User: The target is a lipocalin-like domain-containing protein from Cytophagales.

Target sequence: MKKLNTFFAGLMLLLLSLQVNAQTKKGVDYFEGKWKIAIPGTPLGDLKRLIILEKKDNGLSGVVKDDATGKEIAKISKVEVKDNEITIYYNANDVDAVLLLTRKDDEHVAGNLLEAYTVEGIRVKE

Starting nanobody sequence: QVQLVESGGGLVQVGGSLRLSCVVSGSISNILIIGWYRQAPGKRREMVADIASSGGTGYAGSVKGRFTISRDNAKKTSYLQMNNVKPEDTGVYYCRLIARGSYWGQGTQVTVSS

Model: All structures and binding outcomes here are computational predictions, and none has been measured.

User: Numbering sequentially along each chain, binder Gly58 in CDR2 only grazes target Pro43. Assess whether the glycine 58 to alanine mutant is likely to gain or lose affinity.

Model: It is predicted to gain affinity, and becomes the parent. Ala58 rests against target Thr42 and Pro43, so its methyl group probably fills a small gap beside that loop.

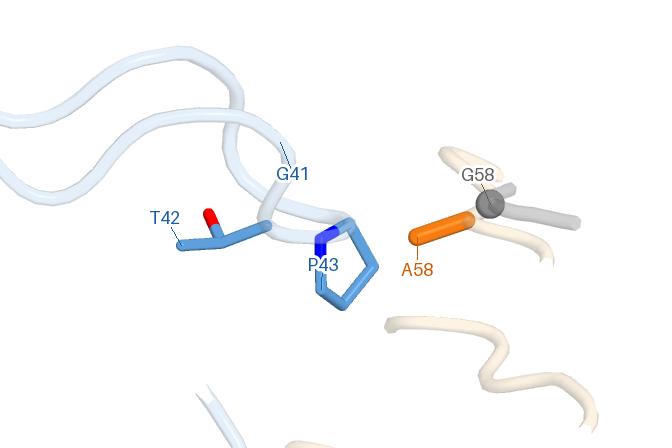
Glycine 58 to alanine near target Gly41, Thr42 and Pro43, with the old side chain gray, the new one orange and target residues blue. Dashes in these pictures mark polar contacts in a single prediction; some don't hold up in repeat predictions, and the text doesn't count them.

User: Binder Arg100 in CDR3 makes salt bridges and backbone hydrogen bonds with target Asp94 and Asp96. Is binding lost with arginine 100 to lysine?

Model: No, it is predicted to be preserved, and the parent stays. Lys100 keeps both links to Asp96 but neither to Asp94. A positive charge and backbone pairing at Asp96 may be enough.

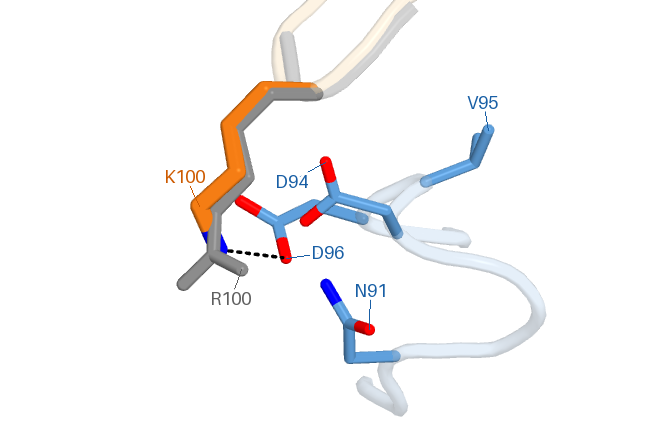
Arginine 100 to lysine, with target Asn91, Asp94, Val95 and Asp96.

User: Binder Gly56 in CDR2 brushes target Pro43. Tell me whether glycine 56 to asparagine affects binding.

Model: It seems to: predicted binding weakens greatly. Asn56 lies against Pro43, so lost contact is no explanation. Glycine permits backbone shapes that other residues adopt less easily, and this loop may need one.

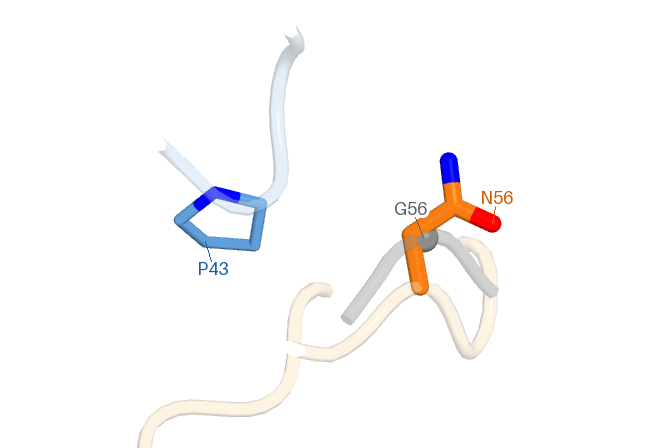
Glycine 56 to asparagine beside target Pro43.

User: Binder Ile51 in CDR2 hardly reaches target Pro43. Should I expect isoleucine 51 to leucine to leave binding intact, or change it?

Model: Expect it to stay intact, with no change of parent. Leu51 has no lasting target contact, and exchanging similar hydrophobic residues at so marginal a position probably matters little.

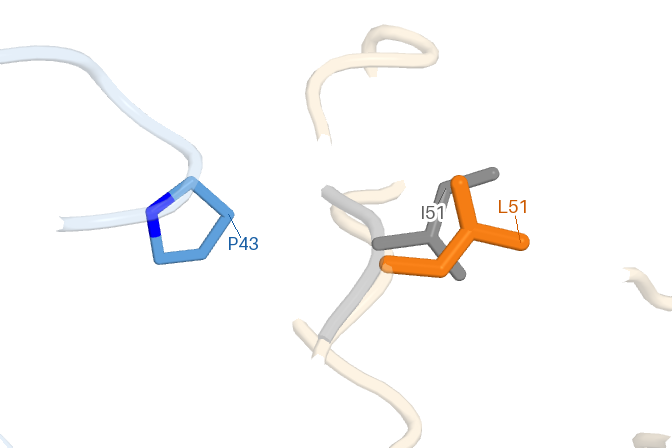
Isoleucine 51 to leucine, with target Pro43.

User: Binder Ile28 in CDR1 has no consistent target contact, while Arg100 pairs with target Asp94 and Asp96. Hypothetically, would isoleucine 28 to valine plus arginine 100 to lysine make binding worse or better?

Model: Neither, by the prediction, so neither is carried forward. Val28 also stays off the target, and Lys100 again holds Asp96 through charge and backbone. This fits two conservative substitutions that preserve what the interface needs.

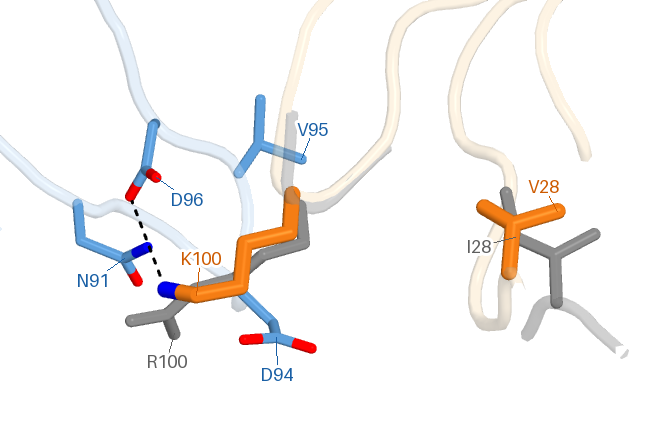
Arginine 100 to lysine and isoleucine 28 to valine, with target Asn91, Asp94, Val95 and Asp96.

User: Binder Asp50 in CDR2 sits against target Pro43 and Tyr117 and hydrogen-bonds to that tyrosine; binder Arg100 engages the two target aspartates. Assess whether aspartate 50 to glutamine with arginine 100 to lysine is likely to gain or lose affinity.

Model: A large loss is predicted. Gln50 keeps the same contacts, while Lys100 bonds to the backbones of target Asp94 and Asp96 without salt bridges. Since the lysine alone is tolerated, suspicion falls on the glutamine or the combination. Position 50 may need a short or negatively charged side chain, though its contacts don't show why.

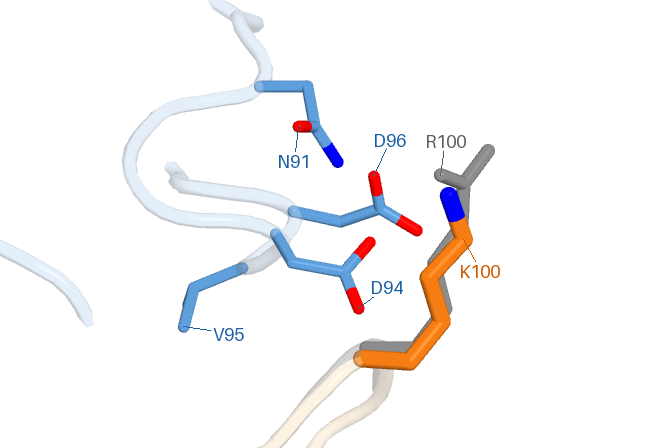
Arginine 100 to lysine in this double mutant, with target Asn91, Asp94, Val95 and Asp96.

User: Binder Thr57 in CDR2 skims target Thr42 and Pro43, and binder Gly101 in CDR3 has no stable contact. Is binding lost with threonine 57 to leucine plus glycine 101 to lysine?

Model: No, a gain is predicted, and this mutant becomes the parent. Leu57 still only skims the same residues, and Lys101 just reaches target Asp96. Extra positive charge near an acidic patch could help, but such faint contacts explain little, and neither substitution can be credited alone.

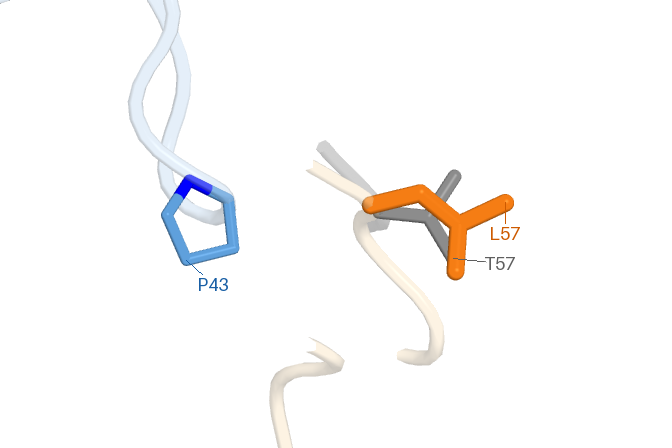
Threonine 57 to leucine, with target Pro43.

User: Binder Asp50 still touches target Pro43 and hydrogen-bonds to Tyr117. Tell me whether aspartate 50 to tryptophan affects binding.

Model: It seems to: modelled binding weakens sharply. Trp50 touches both residues but loses the hydrogen bond, and its neighbours rearrange. Binder Leu32 shifts from target Leu44 to Pro43, binder Ile33 leaves Pro43, and binder Tyr37 trades target Ala116 for packing and a hydrogen bond at Glu115. As with glutamine, a larger, uncharged residue appears to fit poorly.

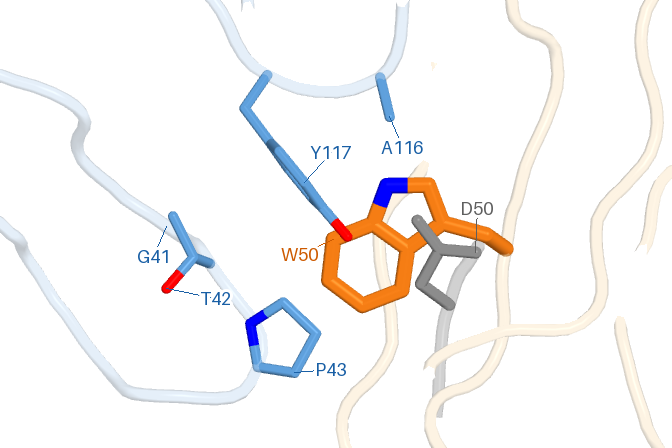
Aspartate 50 to tryptophan, with target Gly41, Thr42, Pro43, Ala116 and Tyr117.

User: Binder Leu32 in CDR1 leans on target Leu44. Should I expect leucine 32 to tyrosine to leave binding intact, or change it?

Model: Expect a change for the worse. Tyr32 keeps Leu44 and adds target Val95, so the contacts don't account for the decline. A broad, rigid ring may sit awkwardly between them.

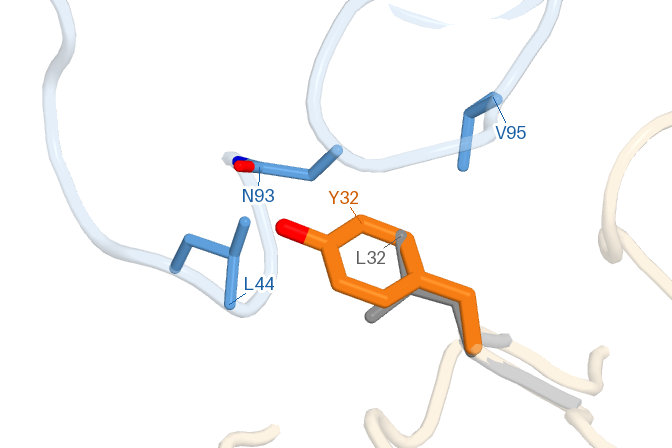
Leucine 32 to tyrosine, with target Leu44, Asn93 and Val95.

User: In the binder's CDR2, Ala52 nestles against target Pro43, which Gly56 brushes. Hypothetically, would alanine 52 to histidine plus glycine 56 to alanine make binding worse or better?

Model: Much worse, in the prediction. His52 meets target Leu44 instead of Pro43, while Ala56 presses on Pro43. Binder Leu32 loses Leu44, and binder Ile98 loses target Leu114. Added bulk may crowd the target loop, but either substitution could be responsible.

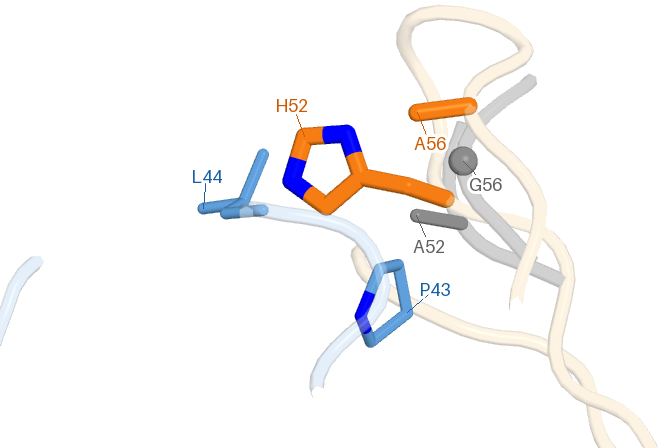
Alanine 52 to histidine and glycine 56 to alanine, with target Pro43 and Leu44.

User: Binder Ile33 in CDR1 rests on target Pro43. Assess whether the isoleucine 33 to leucine mutant is likely to gain or lose affinity.

Model: It is predicted to lose a great deal. Leu33 reaches target Tyr117 as well as Pro43, but binder Asp50 and Ala52 come off Pro43, and binder Ile98 comes off target Leu114. Moving the side chain's branch point probably disturbs a close fit around the proline, even with size unchanged.

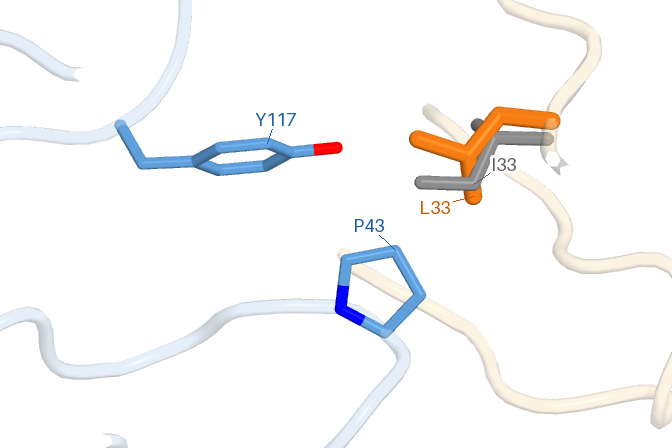
Isoleucine 33 to leucine, with target Pro43 and Tyr117.

User: Binder Ile98 in CDR3 lies against target Leu114. Is binding lost with isoleucine 98 to leucine?

Model: Yes, predicted binding declines. Leu98 keeps that contact, but binder Arg96 gives up its hydrogen bond to the Leu114 backbone to touch and bond with target Tyr117. Binder Leu32 also leaves target Leu44. The cost may come from redirecting the neighbouring arginine.

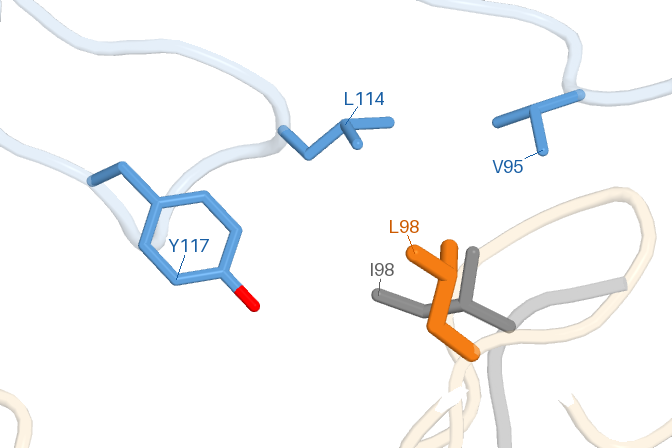
Isoleucine 98 to leucine, with target Val95, Leu114 and Tyr117.

User: Binder Gly56 still has only glancing contact with target Pro43. Tell me whether glycine 56 to serine affects binding.

Model: It seems to: computed binding weakens greatly. Ser56 makes the same faint contact, so the interface offers no explanation. With even a small side chain so costly, a backbone preference for glycine looks more plausible.

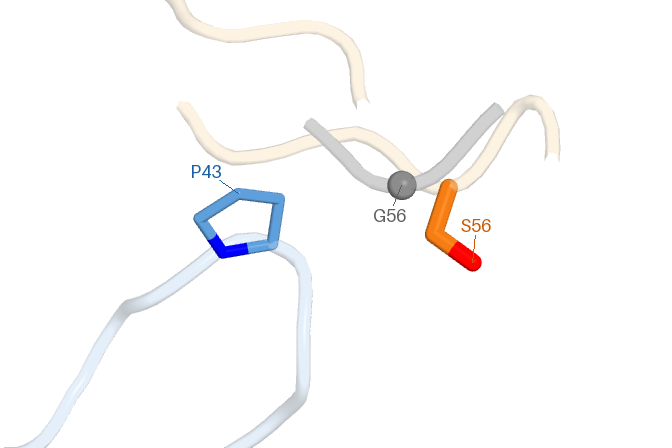
Glycine 56 to serine beside target Pro43.

User: Binder Ala99 in CDR3 lightly touches target Asp94, Val95 and Asp96. Should I expect alanine 99 to leucine to leave binding intact, or change it?

Model: Expect it to change for the worse. Leu99 engages those residues no more firmly, and binder Leu32 loses target Leu44. The cause is unclear, though the extra bulk may nudge the binder's loops while adding no useful packing.

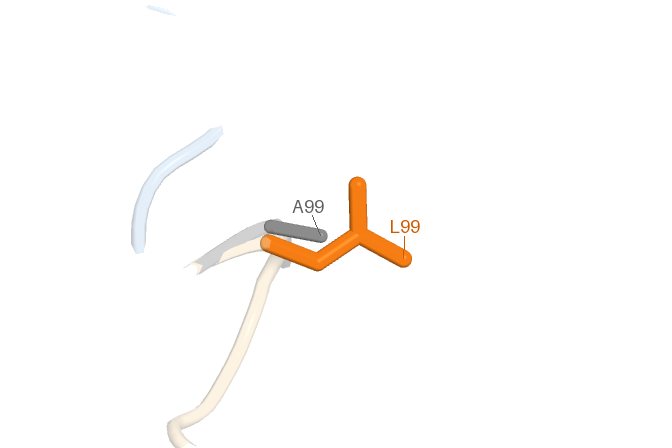
Alanine 99 to leucine, with no target residue near enough to be drawn.

User: Binder Arg96 in CDR3 lies along target Leu114 and hydrogen-bonds to its backbone. Hypothetically, would arginine 96 to serine make binding worse or better?

Model: Far worse, by the prediction. The mutant cannot be placed reliably on the target, so its contacts are unknown. Serine is probably too short to reach that backbone, which suggests the arginine is an anchor.

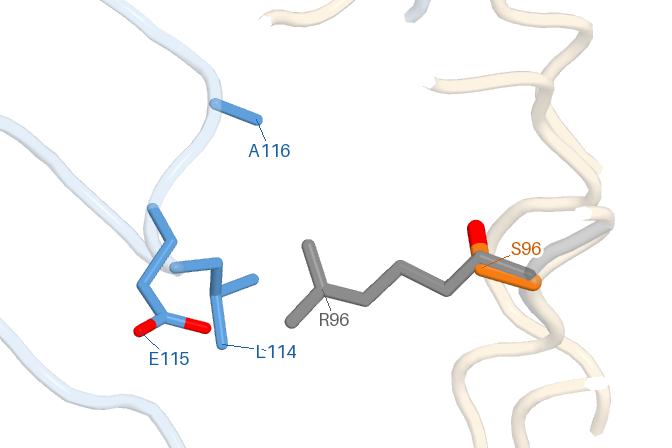
Arginine 96 to serine, laid onto the parent's pose, with target Leu114, Glu115 and Ala116.

User: Binder Leu32 still leans on target Leu44. Assess whether the leucine 32 to lysine mutant is likely to gain or lose affinity.

Model: It is predicted to gain affinity, and becomes the parent. Lys32 hydrogen-bonds to the backbone of target Asn93 and lies against Val95. Binder Asn30 gains a hydrogen bond to target Asp94, although binder Ile98 loses target Leu114. Unlike tyrosine's ring, lysine's flexible chain can probably follow the valine and bring a charged tip to this acidic region.

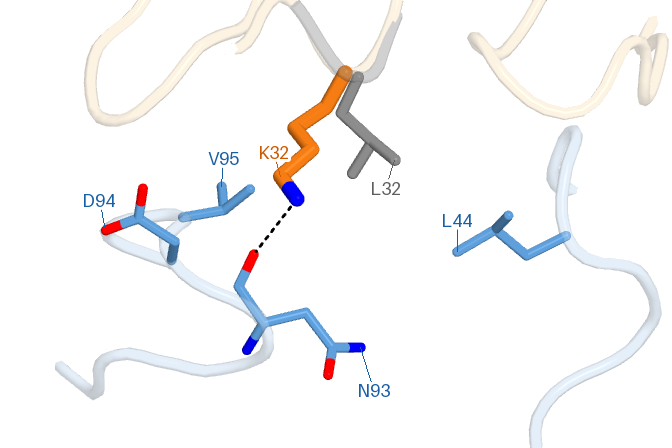
Leucine 32 to lysine, with target Leu44, Asn93, Asp94 and Val95.

User: Binder Ala52 sits against target Pro43. Is binding lost with alanine 52 to valine?

Model: Yes, predicted binding declines steeply. Val52 keeps Pro43, but binder Ile33 loses it. There seems to be little room beyond a methyl group, which also fits the mutant containing histidine here.

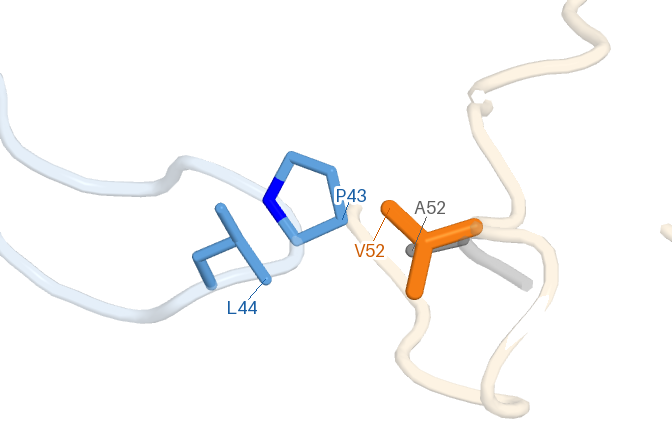
Alanine 52 to valine, with target Pro43 and Leu44.

User: Binder Gly56 grazes target Pro43, and binder Ala58 rests on target Thr42 and Pro43. Tell me whether glycine 56 to asparagine plus alanine 58 to leucine affects binding.

Model: It seems to: predicted binding weakens, so the parent stays. Asn56 hydrogen-bonds to the Pro43 backbone, and Leu58 spans target Gly41, Pro43 and Tyr117. Binder Ile98 regains target Leu114, while binder Asp50 loses Pro43. Replacing the glycine is the likely cost. The drop is smaller than with asparagine alone, but the parent differs, so the leucine cannot be credited.

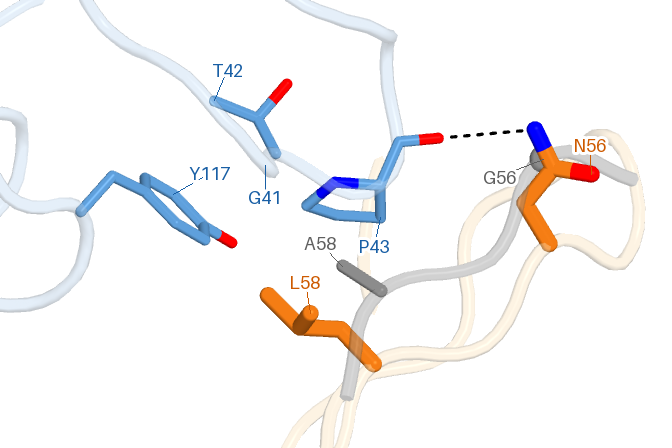
Alanine 58 to leucine and glycine 56 to asparagine, with target Gly41, Thr42, Pro43 and Tyr117.

User: Which design comes out best overall?

Model: The one combining leucine 32 to lysine, threonine 57 to leucine, glycine 58 to alanine and glycine 101 to lysine. It is predicted to bind far better than the start, with a confidently modelled interface.

Its sequence: QVQLVESGGGLVQVGGSLRLSCVVSGSISNIKIIGWYRQAPGKRREMVADIASSGGLAYAGSVKGRFTISRDNAKKTSYLQMNNVKPEDTGVYYCRLIARKSYWGQGTQVTVSS

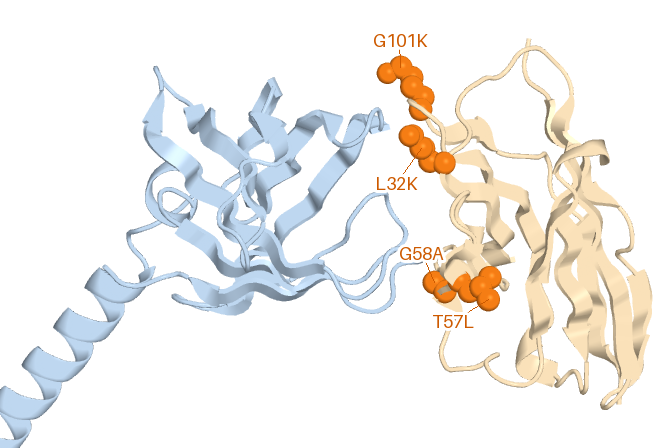
The whole final complex, with the target pale blue, the binder pale orange and side chains that differ from the start as orange spheres.

User: What does this target want from a binder?

Model: The predictions favor a snug fit around target Pro43, built from binder Ile33, small alanines at 52 and 58, and Asp50, which also hydrogen-bonds to target Tyr117. They favor keeping binder Gly56, probably for the loop's shape. At target Leu114, they favor the long reach of binder Arg96 to the backbone, with isoleucine at 98 alongside; the binder's framework Tyr37 rests on target Ala116 nearby.

Along the target's acidic stretch from Asn93 to Asp96, they favor flexible, positive binder side chains: lysine at 32, and arginine or lysine at 100, with Asn30 adding a hydrogen bond. Binder Leu57 and Lys101 are supported only as a pair.

They argue against enlarging binder positions 50, 52 or 99, replacing Gly56, shortening Arg96, putting tyrosine at 32, or swapping isoleucine for leucine at 33 or 98. An added contact is not enough on its own, especially when neighbouring residues lose their hold on target Pro43.